Interviewer: The target is a response regulator receiver protein from Cyanophyceae.

Target sequence: MSSYTNRCILVIDDEPDLCSIVKFTLERLKSWKILTAESAQAGLMQAETQQPDVILLDLSLYGEDRLTMLQSLKTNPTTQSIPVILFTATDPSDDSLGFDPSEFVGVILKPFNVLQLGEQIIEQLGW

Starting minibinder: MSKAERKARILERGGSEPPENAEEEREMAEVFKEYFMMELGLSEEEAAREAEELMRLYRPLRRRRNQ

This is the structural model for those sequences.
Amino acid sequence: MSSYTNRCILVIDDEPDLCSIVKFTLERLKSWKILTAESAQAGLMQAETQQPDVILLDLSLYGEDRLTMLQSLKTNPTTQSIPVILFTATDPSDDSLGFDPSEFVGVILKPFNVLQLGEQIIEQLGW
Amino acid sequence: MSKAERKARILERGGSEPPENAEEEREMAEVFKEYFMMELGLSEEEAAREAEELMRLYRPLRRRRNQ
């Protein structure tokens, strides 16, 4: 079983109260560093400056094209290597959504079990 | 739905959704407390405090989603 101590997770999600719940539980259960961003612009800036080990990207960010956010992460040399897990209520395997499956490493569907979120992240990343 | 089925459903939904009523809120808090005792080795009193703090975060989430 691989070590996952000292991990940094960036959560990009426009629900600040959900971000607080995720941060609380992952910090307590896994002792990870959790960064949160409530907009695409803030999320892109934090990804560049903080270099998290993984990005949880919420697809319900309104006011920005969710495809554009993912594409921005993957076309920027500074952030393109950071794995992205989609954090969404909508199954991205639906081709009408237009997601390129090579741009993300996994999906966590909402609603999700916050007590098991760390284990889902570990499983999807092979940590 | 039996009590056991409600507890299992709460664990399955386990924190991305606020509780729907006072009974579910109490059941969620108990699930969180038991998990903190088991996973973190906390005393019942310590786990109850952590669970209570976590449950406080759901109240703003419920208000925002109901707007």

Designer: All structures here are computed, and whether binding rises or falls is a prediction that no measurement has checked.

Interviewer: What happens with Leu40→Pro and Tyr58→Trp in the binder? Leu40, in helix 2, rests against target Arg28 and Leu29, and Tyr58, in helix 3, against target Ile21.

Designer: Computed binding goes down, so the starting design remains the parent. Trp58 keeps target Ile21 and adds Val114, but Pro40 keeps only Leu29, and hydrogen bonds to target Phe112 and Gln116 are lost elsewhere. Proline may distort helix 2, though either replacement could be responsible.

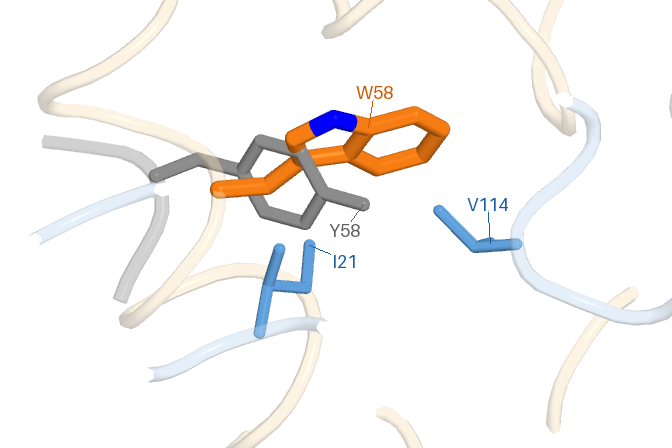
Tyr58→Trp beside target Ile21 and Val114, with the old side chain gray, the new one orange and target residues blue. The close-ups each come from a single predicted structure, whose polar contacts are dashed; only those that persist from model to model count as bonds in the text.

Interviewer: And Gly15→Trp with Arg65→Asn? The loop glycine grazes target Ile21, Phe112 and Val114, while Arg65 forms a salt bridge with target Glu15.

Designer: Predicted binding is about the same, and the parent stays. Trp15 only brushes target Phe112, Asn113 and Val114, and Asn65 has no lasting contact. The salt bridge may be worth little, as is common for exposed ones near a chain's end.

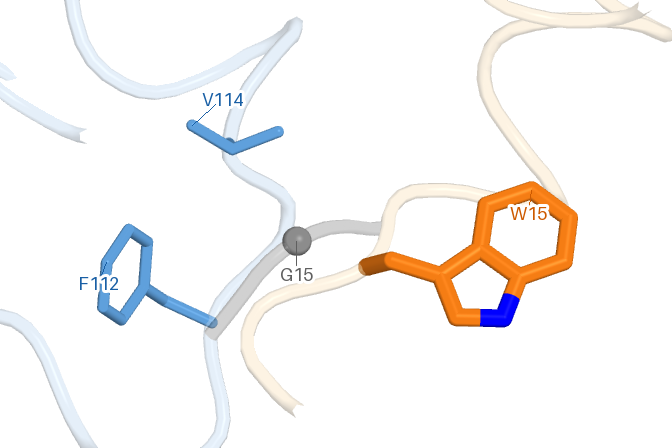
Gly15→Trp near target Phe112 and Val114.

Interviewer: How about Tyr35→Ile and Glu50→Gln? Tyr35 touches target Leu29 and Leu115 and hydrogen-bonds to Gln116 and the Leu115 backbone. Glu50 has a salt bridge to target Arg28.

Designer: This variant is predicted to bind worse. Ile35 retains only its packing against target Leu115, while Gln50 touches target Phe24 and hydrogen-bonds to Arg28. Isoleucine lacks tyrosine's reach and hydroxyl, and glutamine lacks glutamate's charge, so either loss could explain the decline.

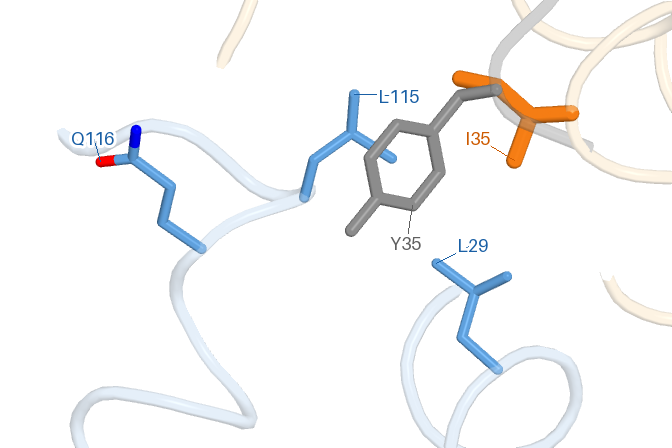
Tyr35→Ile with target Leu29, Leu115 and Gln116.

Interviewer: What about Phe36→Tyr with Leu40→Gly? Both original residues contact target Leu29, and Leu40 also meets target Arg28.

Designer: The pair is computed to be unfavorable. Tyr36 still lies against target Leu29, but Gly40 hardly reaches it, and the binder's loop loses contacts with target Pro111 and Phe112. Glycine probably costs both hydrophobic packing and helix stability, although the tyrosine may share the blame.

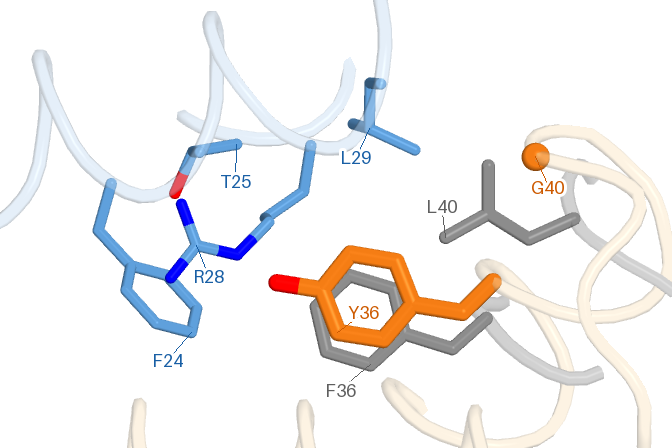
Phe36→Tyr and Leu40→Gly beside target Phe24, Thr25, Arg28 and Leu29.

Interviewer: Take Gly14→Tyr and Ser16→Leu in the loop. Gly14 skims target Phe112, Asn113 and Val114. Ser16 sits against target Pro111 and Phe112, bonding to the Phe112 backbone through its own backbone and hydroxyl.

Designer: Computed binding goes down sharply. Tyr14 finds no stable partner, and Leu16 loses the hydrogen bonds and most of the packing. Binder Arg65 also loses its salt bridge. The loop may be unable to lie close to the target while carrying both bulky side chains.

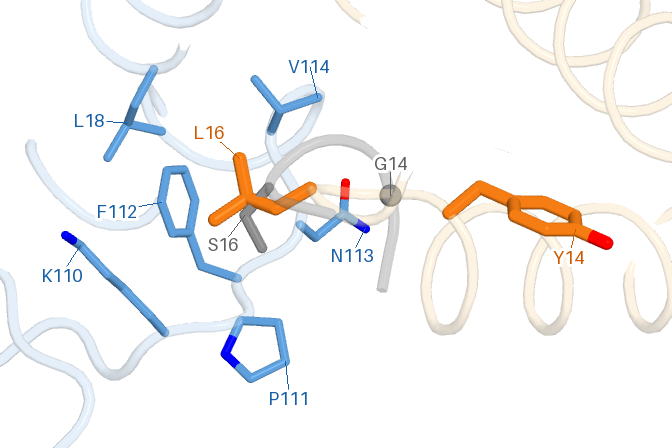
Ser16→Leu and Gly14→Tyr along target Pro111, Phe112, Asn113 and Val114.

Interviewer: What do Glu39→Ile and Glu50→Ile do? Glu39 has only a glancing contact with target Leu29, while Glu50 pairs with target Arg28.

Designer: They are predicted to impair binding severely. The binder cannot be placed reliably on the target, so its new contacts are unknown. Isoleucine offers target Arg28 neither a charge nor a hydrogen bond, which is a plausible cause, but the change at position 39 could matter too.

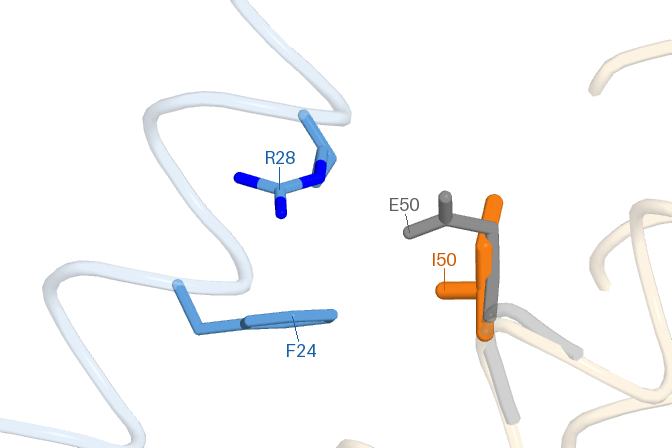
Glu50→Ile near target Phe24 and Arg28, with the variant laid onto the parent's pose.

Interviewer: And Ser16→Glu with Met55→Ile? Ser16 holds target Pro111 and Phe112 as before, and Met55, in helix 3, has no consistent contact with the target.

Designer: Computed binding goes up, and this variant becomes the parent. Glu16 lies against target Phe112 and Asn113 without serine's hydrogen bonds, and Ile55 stays out of the interface. Binder Leu11 gains contact with target Gln116, while binder Tyr35 loses its hydrogen bond there. These exchanges do not clearly explain the gain, which could come from a resettled loop or from within the binder.

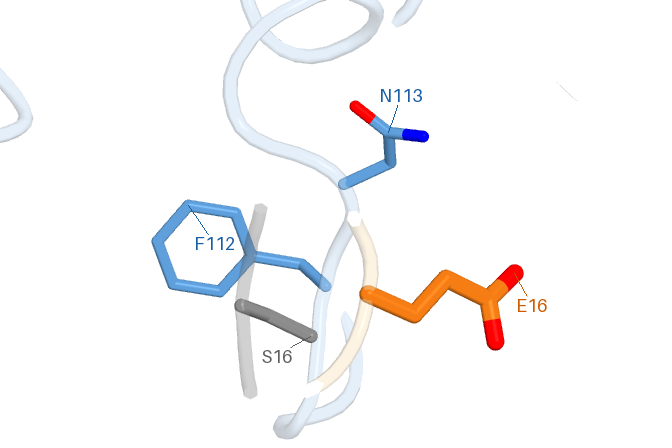
Ser16→Glu beside target Phe112 and Asn113, with the earlier binder laid onto the variant's pose.

Interviewer: From that parent, what follows from Glu16→Leu and Phe36→Ile? Glu16 touches target Phe112 and Asn113, and Phe36 touches target Leu29.

Designer: The variant is predicted to bind worse. Leu16 keeps only target Asn113, Ile36 scarcely reaches Leu29, and binder Leu40 comes away from target Arg28 and Leu29. The shorter, branched isoleucine may seat helix 2 poorly. Leucine at position 16 is also suspect, having now appeared in two unfavorable pairs.

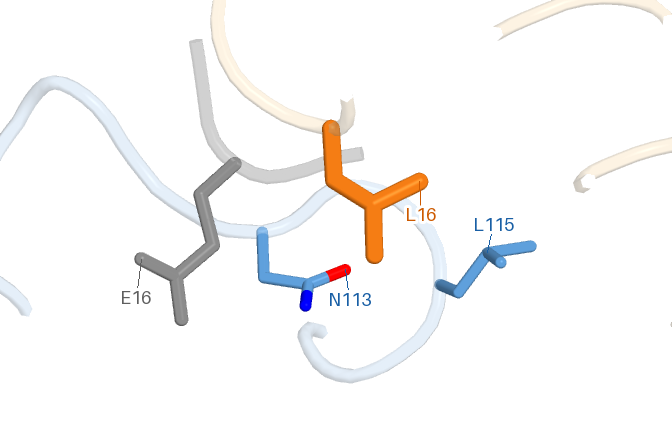
Glu16→Leu with target Asn113 and Leu115, the parent laid onto the variant's pose.

Interviewer: How do Leu40→Asp and Leu54→Lys fare? In this parent, Leu40 meets target Arg28 and Leu29, and Leu54 meets target Phe24.

Designer: They are computed to be strongly unfavorable, and no trustworthy arrangement of the complex emerges. Both put charges where leucines covered largely hydrophobic surface. Stripping water from those charges probably costs more than any pairing with target Arg28 could repay.

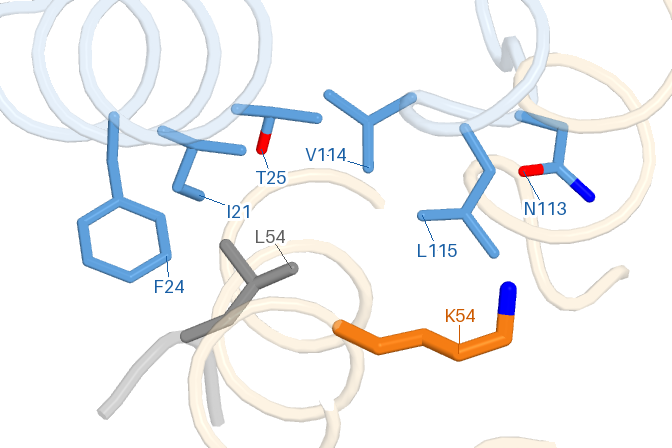
Leu54→Lys among target Ile21, Phe24, Thr25 and Val114, with the variant laid onto the parent's pose.

Interviewer: Consider Glu27→Asp and Pro60→Ala. Glu27, in helix 2, makes no regular contact, while Pro60, in helix 3, leans on target Asp17.

Designer: This pair is predicted to improve binding and is carried forward as the parent. Asp27 remains off the interface, and Ala60 only brushes target Asp17. Binder Tyr35 regains its hydrogen bond to target Gln116, and binder Glu50 and Leu61 pick up target Phe24 and Leu18 respectively, though some contacts in and near the loop disappear. Removing proline may let helix 3 sit better, but its effect is not separated from that of Asp27.

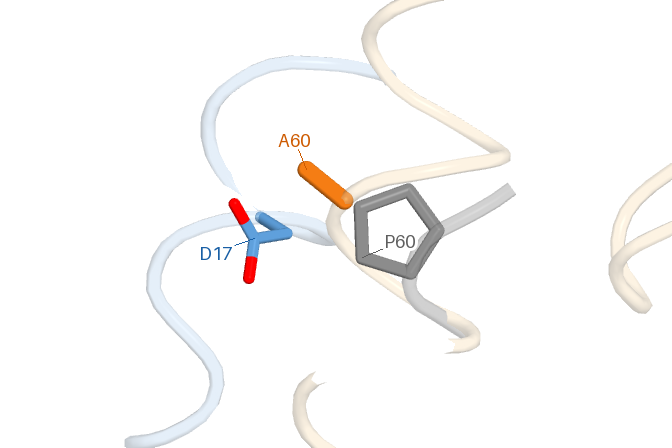
Pro60→Ala next to target Asp17.

Interviewer: What about Leu11→Glu with Phe36→Tyr? Leu11, in helix 1, hydrogen-bonds through its backbone to target Asn113, and Phe36 rests on target Leu29.

Designer: Computed binding goes down. Both new residues preserve those contacts, and new backbone bonds form to target Phe112 and Asn113. However, binder Tyr35 loses target Gln116, and binder Glu50 loses target Phe24. The contacts give no clear explanation, though added polarity may be unwelcome at either position.

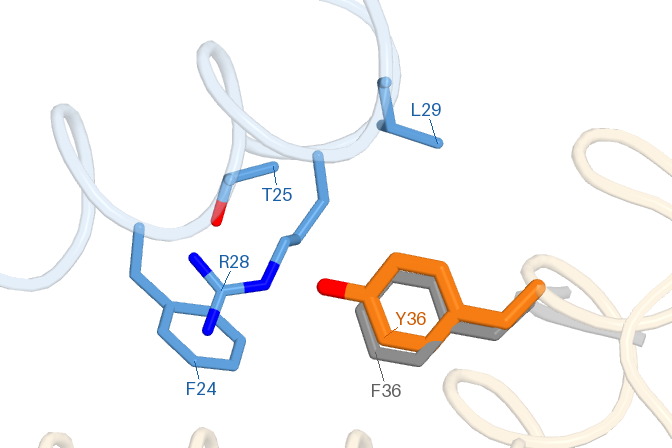
Phe36→Tyr among target Phe24, Thr25, Arg28 and Leu29.

Interviewer: And Glu12→Trp with Leu57→Ser? The Glu12 backbone bonds to target Asn113, and Leu57 spans target Ser20, Ile21 and Phe24.

Designer: That variant is predicted to bind far worse. Trp12 loses the hydrogen bond, and Ser57 reaches only target Ile21. A small polar serine probably leaves the hydrophobic face of the target helix poorly covered, and the bulky tryptophan may add to the damage.

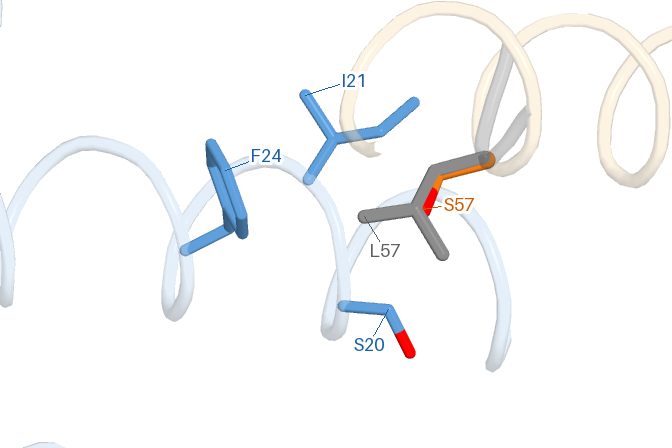
Leu57→Ser facing target Ser20, Ile21 and Phe24.

Interviewer: Suppose the replacements are Glu17→Gly and Leu57→Tyr. Glu17, in the loop, just grazes target Pro111, and Leu57 covers that same stretch of target helix.

Designer: Computed binding is essentially unchanged, so the parent stays. Gly17 has no lasting contact, while Tyr57 keeps target Ser20, Ile21 and Phe24. Set beside the serine variant, this suggests that position 57 needs enough bulk to cover the patch, whether aliphatic or aromatic.

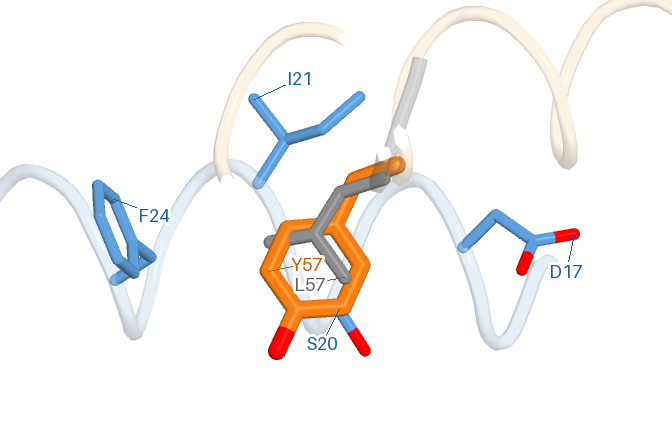
Leu57→Tyr with target Asp17, Ser20, Ile21 and Phe24.

Interviewer: What comes of Glu17→Arg and Lys33→Arg? Glu17 has its faint contact with target Pro111, and Lys33, in helix 2, has no steady partner on the target.

Designer: The combination is computed to be favorable and becomes the parent. Neither arginine makes a persistent contact with the target, so contacts do not explain the gain. Longer-range electrostatics or a change within the binder could be responsible.

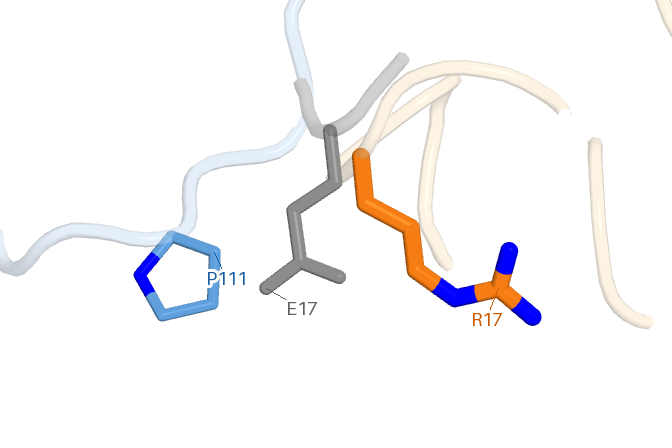
Glu17→Arg near target Pro111.

Interviewer: How about Arg13→Tyr and Leu54→Asp? Arg13, in helix 1, lightly touches target Phe112 and Asn113, while Leu54 now sits against target Ile21 and Phe24.

Designer: Computed binding goes down steeply, with no dependable placement of the binder. The likeliest reason is that aspartate presses a charge against hydrophobic target side chains that cannot satisfy it, although Tyr13 cannot be cleared.

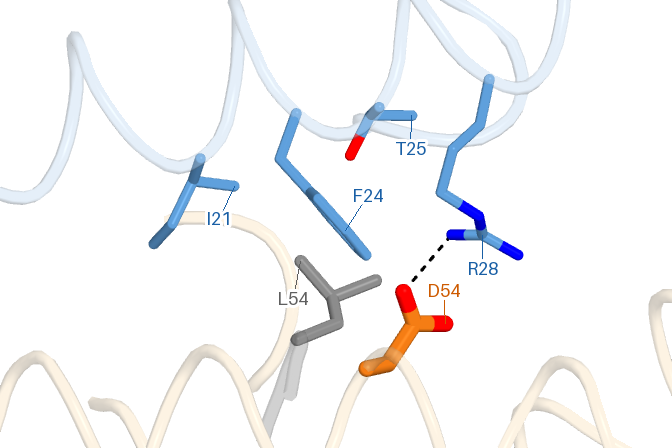
Leu54→Asp beside target Ile21, Phe24, Thr25 and Arg28.

Interviewer: And Glu50→Leu with Leu54→Asn? Glu50 touches target Phe24 and forms the salt bridge to Arg28, and Leu54 covers target Ile21 and Phe24.

Designer: These are predicted to impair binding greatly, and again the complex is too uncertain to read contacts from. Asparagine is neutral, so polarity alone may be harmful at position 54, but the charge facing target Arg28 disappears at the same time.

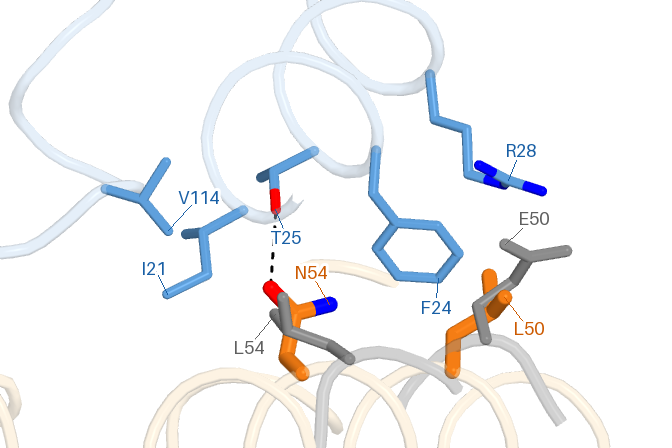
Leu54→Asn and Glu50→Leu with target Ile21, Phe24, Thr25 and Arg28.

Interviewer: What happens with Glu53→Ile and Tyr58→Glu? Both are in helix 3, with Glu53 against target Phe24 and Tyr58 against target Ile21.

Designer: Predicted binding holds about level, and the parent is kept. Ile53 and Glu58 retain those partners, while contacts around helix 1 and the loop reshuffle. These positions may lie at the rim, where a side chain can offer its carbon atoms while leaving a charge in water.

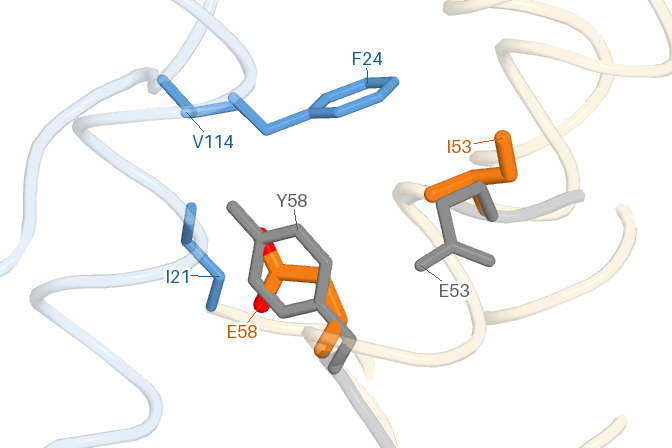
Tyr58→Glu and Glu53→Ile near target Ile21, Phe24 and Val114.

Interviewer: Which design is best overall?

Designer: The one carrying Ser16→Glu, Met55→Ile, Glu27→Asp, Pro60→Ala, Glu17→Arg and Lys33→Arg. It is predicted to bind far better than the start, with a confidently modelled interface.

Final sequence: MSKAERKARILERGGERPPENAEEERDMAEVFREYFMMELGLSEEEAAREAEELIRLYRALRRRRNQ

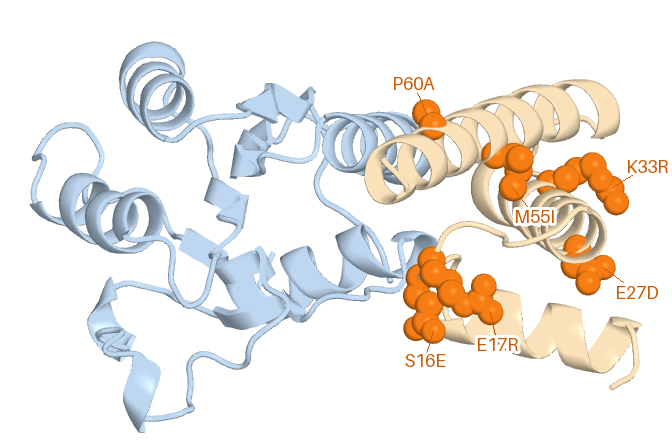
The whole final complex, with the target pale blue, the binder pale orange and side chains that differ from the start as orange spheres.

Interviewer: What does this target want from a binder?

Designer: The predictions favor hydrophobic cover for target Ile21 and Phe24, supplied by leucine at binder position 54 and leucine or tyrosine at 57, with Leu61 extending it to target Leu18. They favor binder Tyr35, Phe36 and Leu40 around target Leu29, Tyr35 and Phe32 against target Leu115, and glutamate at 50 facing target Arg28. The backbones of binder Leu11, Glu12 and Gly14 hydrogen-bond to target Asn113 or Val114, while binder Glu16 lies along target Pro111 and Phe112. Binder Arg64 and Arg65 pair with target Asp17 and Glu15, though position 65 appears tolerant, as do 15, 53 and 58.

Because the replacements come in pairs, each single-position lesson is an inference. Still, the predictions argue against polar or charged residues at 54, a small polar one at 57, losing the charge at 50, proline, glycine or aspartate at 40, proline at 60, and bulky hydrophobic residues at 14 and 16 together.